# Designing a minibinder against SycE: a walk along one helix

The most striking feature of this site is a phenylalanine exposed on a strand of the target, with a second phenylalanine two residues before it. The target is the type III secretion chaperone SycE from an unclassified member of the Chlamydiota. The structures and outcomes below are all computed, coming from a model's own scoring of each interface; none was measured.

Target sequence: MTDRFQELLNELGPVFNLPLHLDKNNACAIQIDKHTIQLQLDTSQENLFLFTKLTEIPPGKFRENVLQEALIANSSPDPRPGIFAYLAASNHLVLFQRYPLSILNGERLGHLFGAFLELGNAWRKAIESGRPKPLPR

Starting binder, 81 residues: SRDSQLFFVLSPHPMRAEMVRELLDNTDFDRKRLKRSAEDIYAELQAQMKYKDMIENNPRLKKIFDYTERMLKDILRRLSQ

Predicted starting complex, target first:
Amino acid sequence: MTDRFQELLNELGPVFNLPLHLDKNNACAIQIDKHTIQLQLDTSQENLFLFTKLTEIPPGKFRENVLQEALIANSSPDPRPGIFAYLAASNHLVLFQRYPLSILNGERLGHLFGAFLELGNAWRKAIESGRPKPLPR
Amino acid sequence: SRDSQLFFVLSPHPMRAEMVRELLDNTDFDRKRLKRSAEDIYAELQAQMKYKDMIENNPRLKKIFDYTERMLKDILRRLSQ
Repeated sequence: MTDRFQELLNELGPVFNLPLHLDKNNACAIQIDKHTIQLQLDTSQENLFLFTKLTEIPPGKFRENVLQEALIANSSPDPRPGIFAYLAASNHLVLFQRYPLSILNGERLGHLFGAFLELGNAWRKAIESGRPKPLPR
Repeated sequence: SRDSQLFFVLSPHPMRAEMVRELLDNTDFDRKRLKRSAEDIYAELQAQMKYKDMIENNPRLKKIFDYTERMLKDILRRLSQ
């Protein structure tokens, strides 16, 4: 499974014009714009996890509005490129997702990663602009 | 580095729980949605008990698991009132 994960990274690397390699913890970090996205196998080595911190959330009523909208988004019946969470210790909105390795190849991972990043960017930009969620598309 | 993989898998659970707790503590947000979210997180956390030996033998993993479990039990108790 580690070999399969490295194969996926080799297929994904050209998308970012960078070679992608596992670190000592069998994880890979990809820096894109303001986001560091961490990719790692789960303990079973059957699933790939994606994780990123999106942004600090300005405190007060605004933060509570952001977290309400994030929880609502997590409950949507539509396909979800990621799941929102809150890291209280550093006051960050975070985004994560899990995919079975069995459904992945480089093309599919590239599409899923792109959707994950688009969602994260949309929410970071909204919050930076004083909105508790992205505008409707 | 299976310990590092399990740490990474476990770490979203307290962050999801903290989001629910923040809303429970500070808002009148939809109690049914908060309860369903906490129940889902709790079930997912308990599924990690298949790695109980790794969790019990690593203080960092045990700290995260116990903190998350305690927080979720408290959240669910409060939402049952």

The two phenylalanines are the target's F51 and F49. Binder F8 packed on both, and binder M15 reached F51, Y86, L87 and V94. Most contacts came from the binder's first helix. Further along it, M19 and L23 lay against target helix residues L67 and L71, while E22 sat near the charged pair R63 and E64. Each step below was compared with the parent sequence, the best design so far.

## 1. E18Q and E22Y

Both substitutions fell on helix 1, E18Q beside target A88 and E22Y beside target R63. Together they were predicted to strengthen binding, and both were carried forward. Q18 kept the side-chain hydrogen bond to the backbone of A88. E22 had paired with R63 but sat near E64, a like charge; Y22 packed on R63, E64 and L67. Removing that repulsion may have helped, though the two changes were not separated.

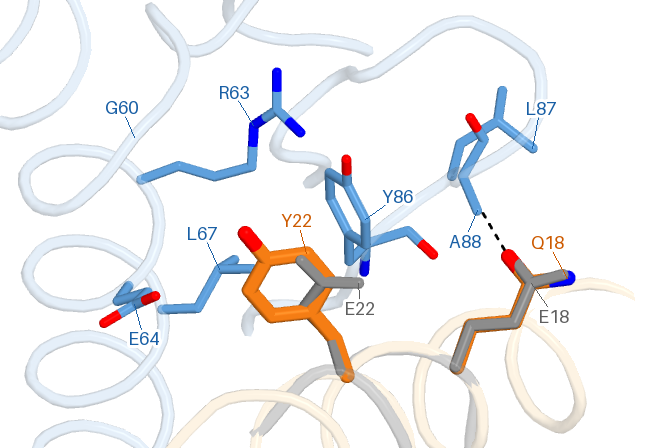
E18Q and E22Y near target R63, E64, L67 and A88, with old side chains gray, new ones orange and target residues blue. Each close-up shows one of several predicted models, with close polar atoms joined by dashes; the text follows the consensus of the predictions, so the two can differ.

## 2. Q18Y

This substitution put an aromatic ring at position 18 and made a poorer predicted binder, so Q18 stayed. Y18 packed on target Y86 and A88 but lost the hydrogen bond to the backbone of A88, and binder M15 no longer touched V94. The ring's extra bulk may have suited this spot badly.

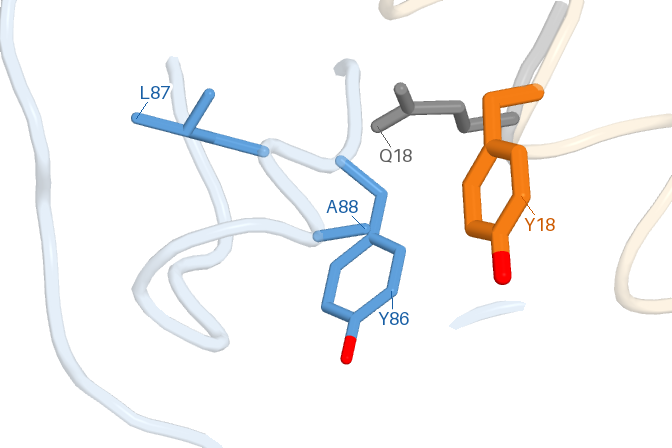
Q18Y beside target Y86, L87 and A88.

## 3. M19L

M19 sat mid-helix, over the target's L67, A70, L71, F84, A85 and Y86. Replacing it with leucine left predicted binding about level, and the parent sequence was kept. L19 still packed on L67, L71, A85 and Y86, but lost A70 and F84. One greasy side chain probably did much the same work as the other.

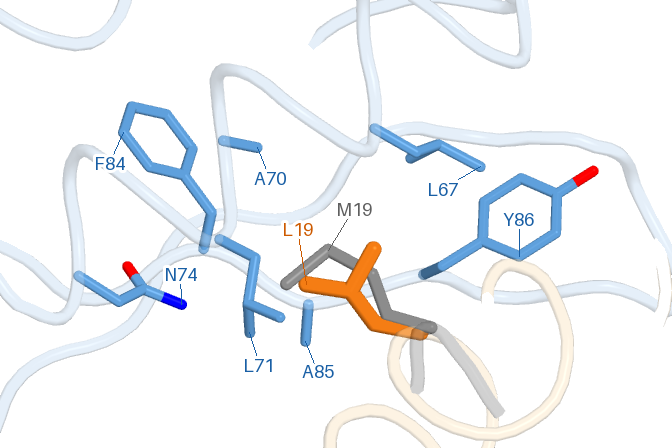
M19L against target L67, A70, L71, F84, A85 and Y86.

## 4. D25E and Y67K

D25E lay near the end of helix 1 and Y67K on helix 3. The pair was predicted to weaken binding and was dropped. Neither position had a steady contact with the target before or after, so the contacts do not explain the result. The first substitution kept its negative charge; the second exchanged an aromatic ring for a positive charge.

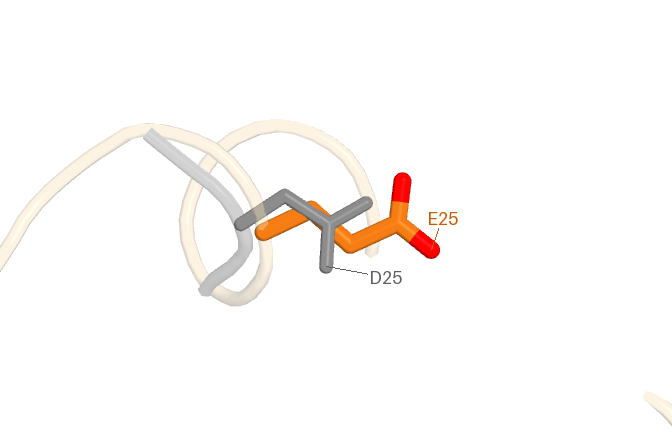
D25E, with no target residue close enough to be drawn.

## 5. R33Y

R33, on helix 2, packed on target L71 and I72. Tyrosine here made a far poorer predicted binder, and R33 was retained. Y33 kept I72 but lost L71, while binder P12 gained contact with F49. Such a modest shift does not account for so large a drop.

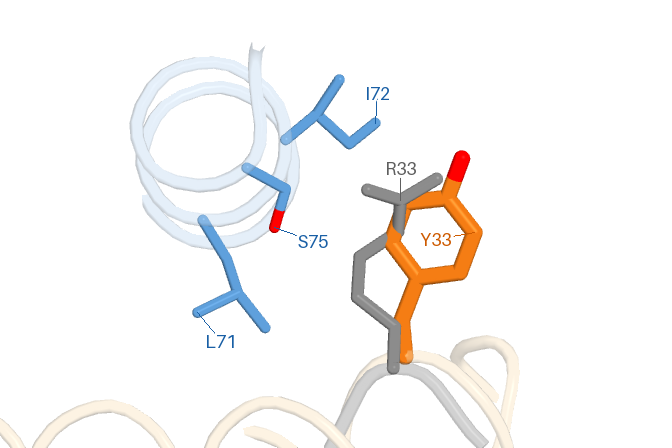
R33Y near target L71, I72 and S75.

## 6. R16E and L34E

R16E changed a helix 1 residue that packed on target F96; L34E changed a helix 2 residue just within reach of L71. With both in place, predicted binding weakened greatly, and the parent sequence stood. The model gave no trustworthy placement for the variant, so there are no new contacts to read. Both swaps put a negative charge near a hydrophobic target residue, a plausible cause, but their effects cannot be separated.

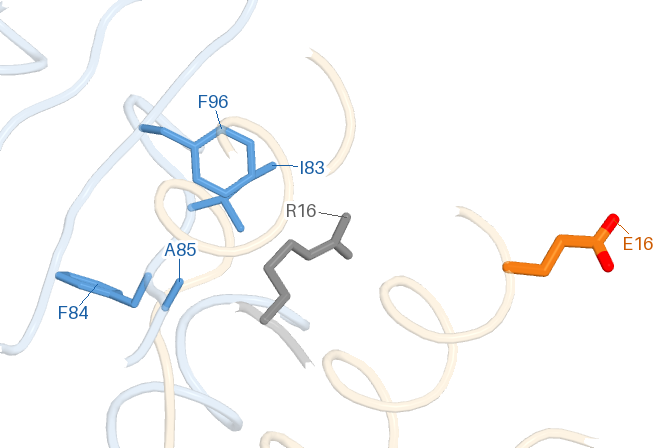
R16E laid onto the earlier design's pose, near target I83, F84, A85 and F96.

## 7. Q18R

Here position 18 received a long, positively charged side chain. The result was a far poorer predicted binder, and Q18 remained. Q18 had bonded to the backbone of target A88; for R18 the model found no reliable arrangement. Greater size may again have been the problem, although without a dependable pose this is only a guess.

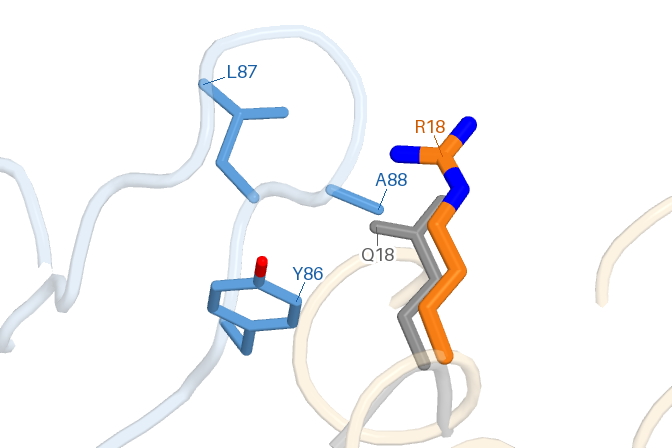
Q18R laid onto the earlier design's pose, near target Y86, L87 and A88.

## 8. L6E

L6, near the start of helix 1, made a hydrogen bond to target T43 through its backbone. The substitution to glutamate left predicted binding essentially unchanged, and L6 was kept. E6 had no steady contact of its own, but binder L61 now packed on T43 and Y22 hydrogen-bonded to R63. As the leucine side chain had made no listed contact, there was probably little greasy surface to lose.

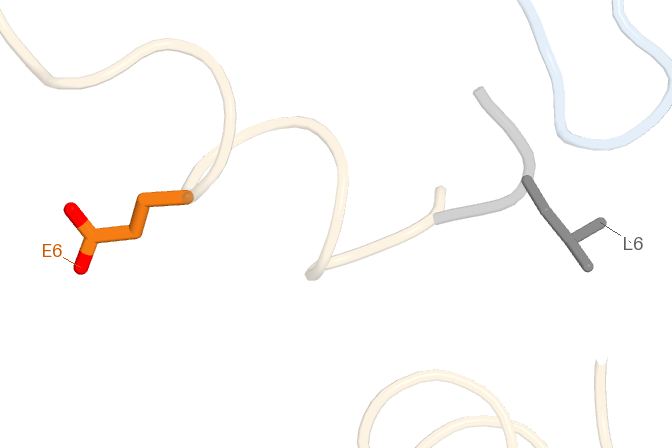
L6E with the old binder laid onto the new pose, and no target residue close enough to be drawn.

## 9. P12I

P12 sat on helix 1, packed on target F96. Isoleucine in its place was a better predicted binder, and the substitution was carried forward. I12 touched both F49 and F96. Nearby, Q5 gained side-chain hydrogen bonds to the backbone of L41 and D42, and F8 packed on F51, though M15 lost its packing on Y86. The larger greasy side chain probably covered more of the aromatic surface.

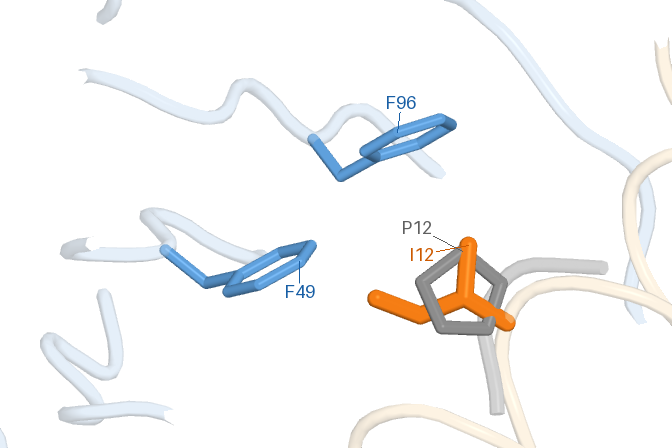
P12I between target F49 and F96.

## 10. S1R and R2K

These two substitutions sat at the very start of the binder. Predicted binding held steady, and the parent sequence was unchanged. R1 formed a backbone-to-backbone hydrogen bond with target K24, while K2 packed on T43 just as R2 had. Lysine keeps arginine's positive charge, which may be why so little changed there.

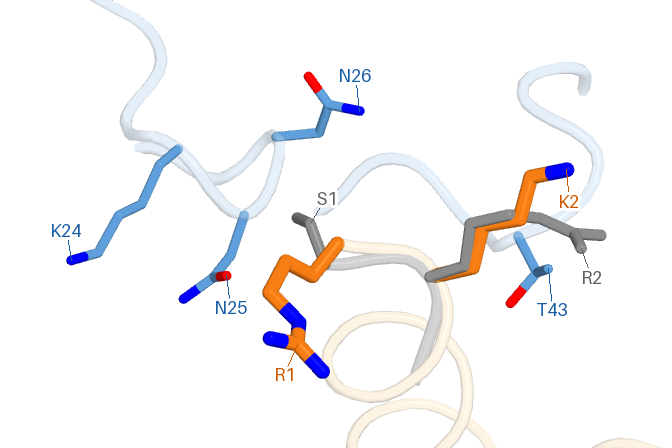
S1R and R2K near target K24, N25, N26 and T43.

## 11. Q5K and L23R

Q5K changed a residue that packed on target N26, D42 and T43 and bonded to the backbone of L41 and D42. L23R changed one packed on L67, Q68 and L71. The combination was predicted to weaken binding severely and was rejected. No believable pose emerged. A positive charge set against L67 and L71 is one likely fault, but Q5K may have contributed too.

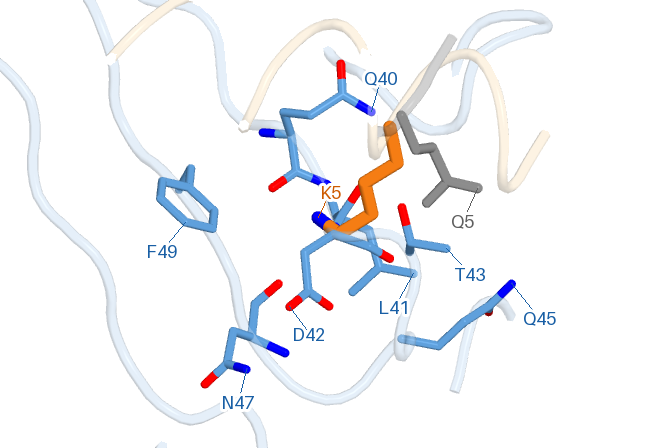
Q5K laid onto the earlier design's pose, near target L41, D42 and T43.

## 12. L23Y

This step tried tyrosine alone at position 23, and it was a far poorer predicted binder. L23 stayed. Oddly, Y23 kept contact with target L67, Q68 and L71, and added packing on E64 and hydrogen bonds to the backbone of E64 and Q68. Meanwhile Q18 lost its packing on A88, Y22 on R63 and N26 on E64. The bulkier ring may have displaced its neighbors.

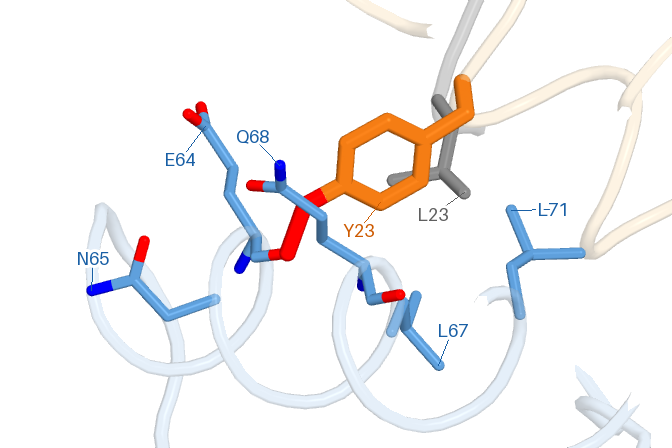
L23Y among target E64, L67, Q68 and L71.

## 13. Q5I

Isoleucine replaced Q5 near the start of helix 1, and predicted binding came out about equal. The parent sequence was retained. I5 gave up the hydrogen bonds to the backbone of target L41 and D42, yet packed on N25, D42 and T43. Its greasy contact may have made up for the lost polar ones.

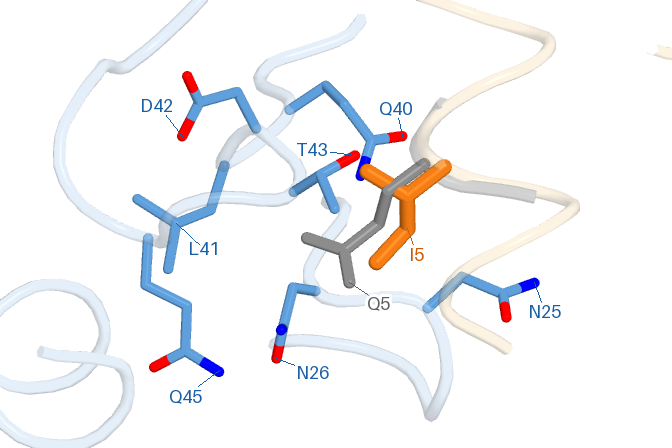
Q5I near target N25, L41, D42 and T43.

## 14. R2H and Y22L

R2H sat at the binder's start, Y22L farther along helix 1. Together they made no clear difference to predicted binding, and neither was adopted. H2 only grazed target T43 and Q45. L22 held on to R63 and L67, lost E64 and gained Y86. Leucine is also uncharged and hydrophobic, which may explain why it could stand in for tyrosine.

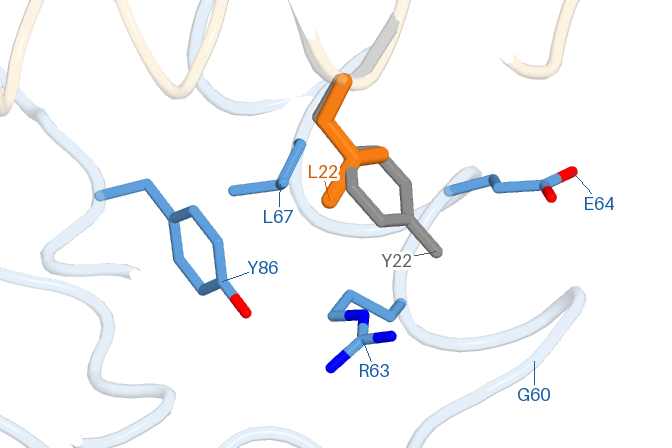
Y22L near target R63, E64, L67 and Y86.

## 15. I12L and R33I

I12L was on helix 1 and R33I on helix 2. The pair was predicted to bind about as well as the parent sequence, which was kept. L12 packed on target F49, F51 and F96, one aromatic more than I12. I33 still packed on L71 but lost the hydrogen bond to S75. A small gain and a small loss may have cancelled.

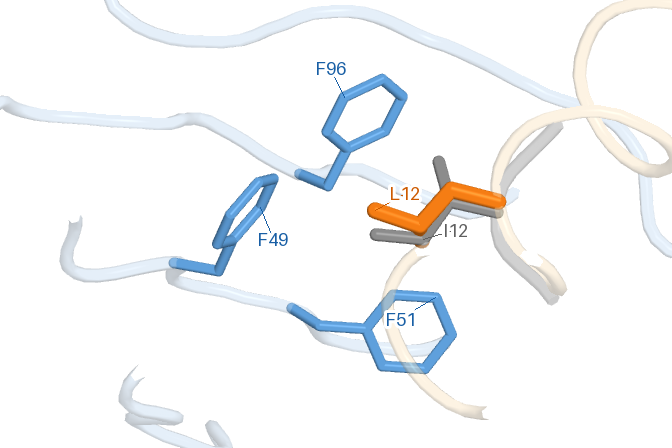
I12L against target F49, F51 and F96.

## 16. S37A

S37, on helix 2, was at the edge of the interface, only just near target L71. Alanine there was neutral in the predictions, and S37 stayed. A37 had the same marginal contact, though binder N26 lost its packing on E64. With so little contact at stake, a small effect is unsurprising.

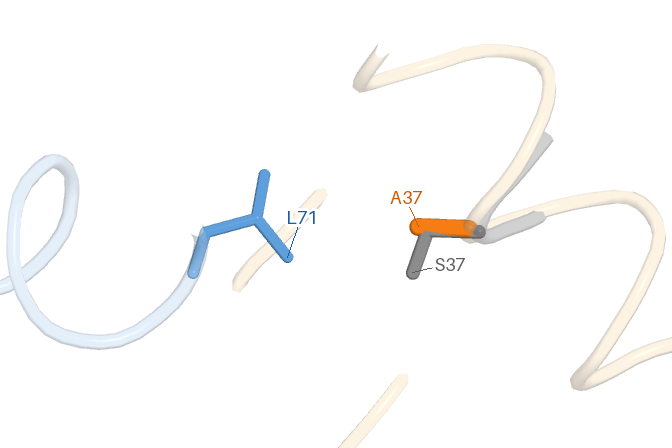
S37A near target L71.

## 17. M19L

This substitution was tried again, now with I12 in the parent sequence. Predicted binding was once more about the same, and M19 remained. L19 packed on target L67, L71 and Y86, losing A70, F84 and A85. Elsewhere S4 gained a hydrogen bond to N25, while R33 lost its contacts with L71 and S75. The hydrophobic character shared by both side chains remains the simplest explanation.

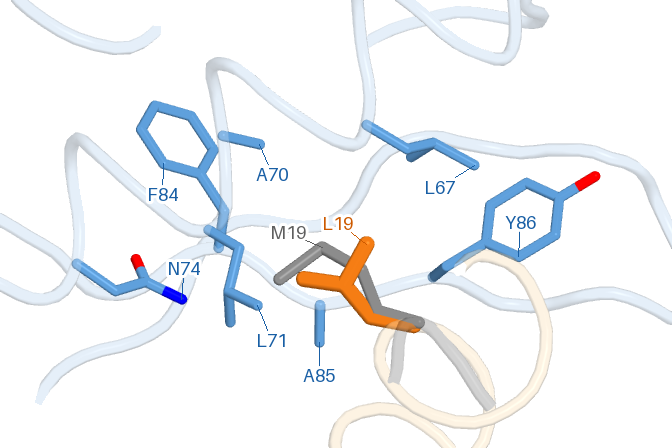
M19L, with I12 present, against target L67, A70, L71, F84, A85 and Y86.

## 18. I12L and Q18V

Both substitutions were on helix 1. Predicted binding did not shift noticeably, and the parent sequence stood. L12 again reached target F49, F51 and F96. V18 packed on Y86 but lost both the packing on A88 and the hydrogen bond to its backbone. Valine's small size may have let it fit without that bond.

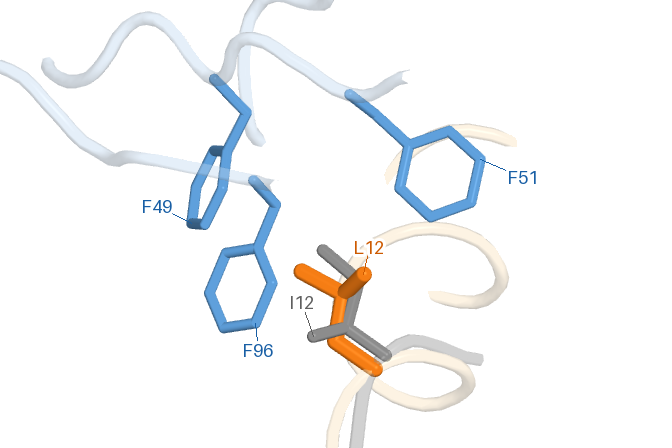
I12L, from the step that also carried Q18V, against target F49, F51 and F96.

## The final design

The best design carried E18Q, E22Y and P12I, and was a far better predicted binder than the start.

Final binder: SRDSQLFFVLSIHPMRAQMVRYLLDNTDFDRKRLKRSAEDIYAELQAQMKYKDMIENNPRLKKIFDYTERMLKDILRRLSQ

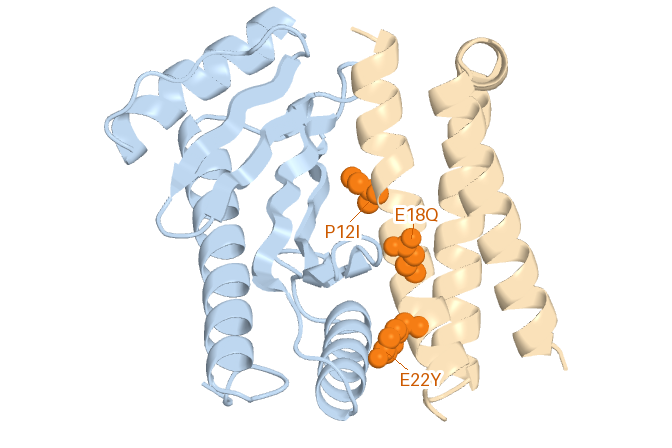
The whole final complex, target pale blue and binder pale orange, with the side chains that differ from the start as orange spheres.

## What this target wants from a binder

The predictions favor a first helix with a continuous hydrophobic face. At position 12, isoleucine was preferred to proline, and leucine seemed equivalent in mixed steps; either covers target F49 and F96. Position 19 accepts methionine or leucine over L67 and L71. Position 23 should stay leucine: tyrosine failed alone, and arginine failed alongside Q5K. F8 and M15 cover F51 but were never varied, so their importance is only inferred.

At position 22, next to R63 and E64, an uncharged tyrosine or leucine looks preferable to glutamate, though every test there came with a second substitution. Position 18, near A88, favors glutamine and perhaps valine; avoid tyrosine and especially arginine. Position 5 tolerates glutamine or isoleucine. On helix 2, avoid tyrosine at position 33. Negative charge at positions 16 and 34 together is also best avoided, though which one did the harm is unknown.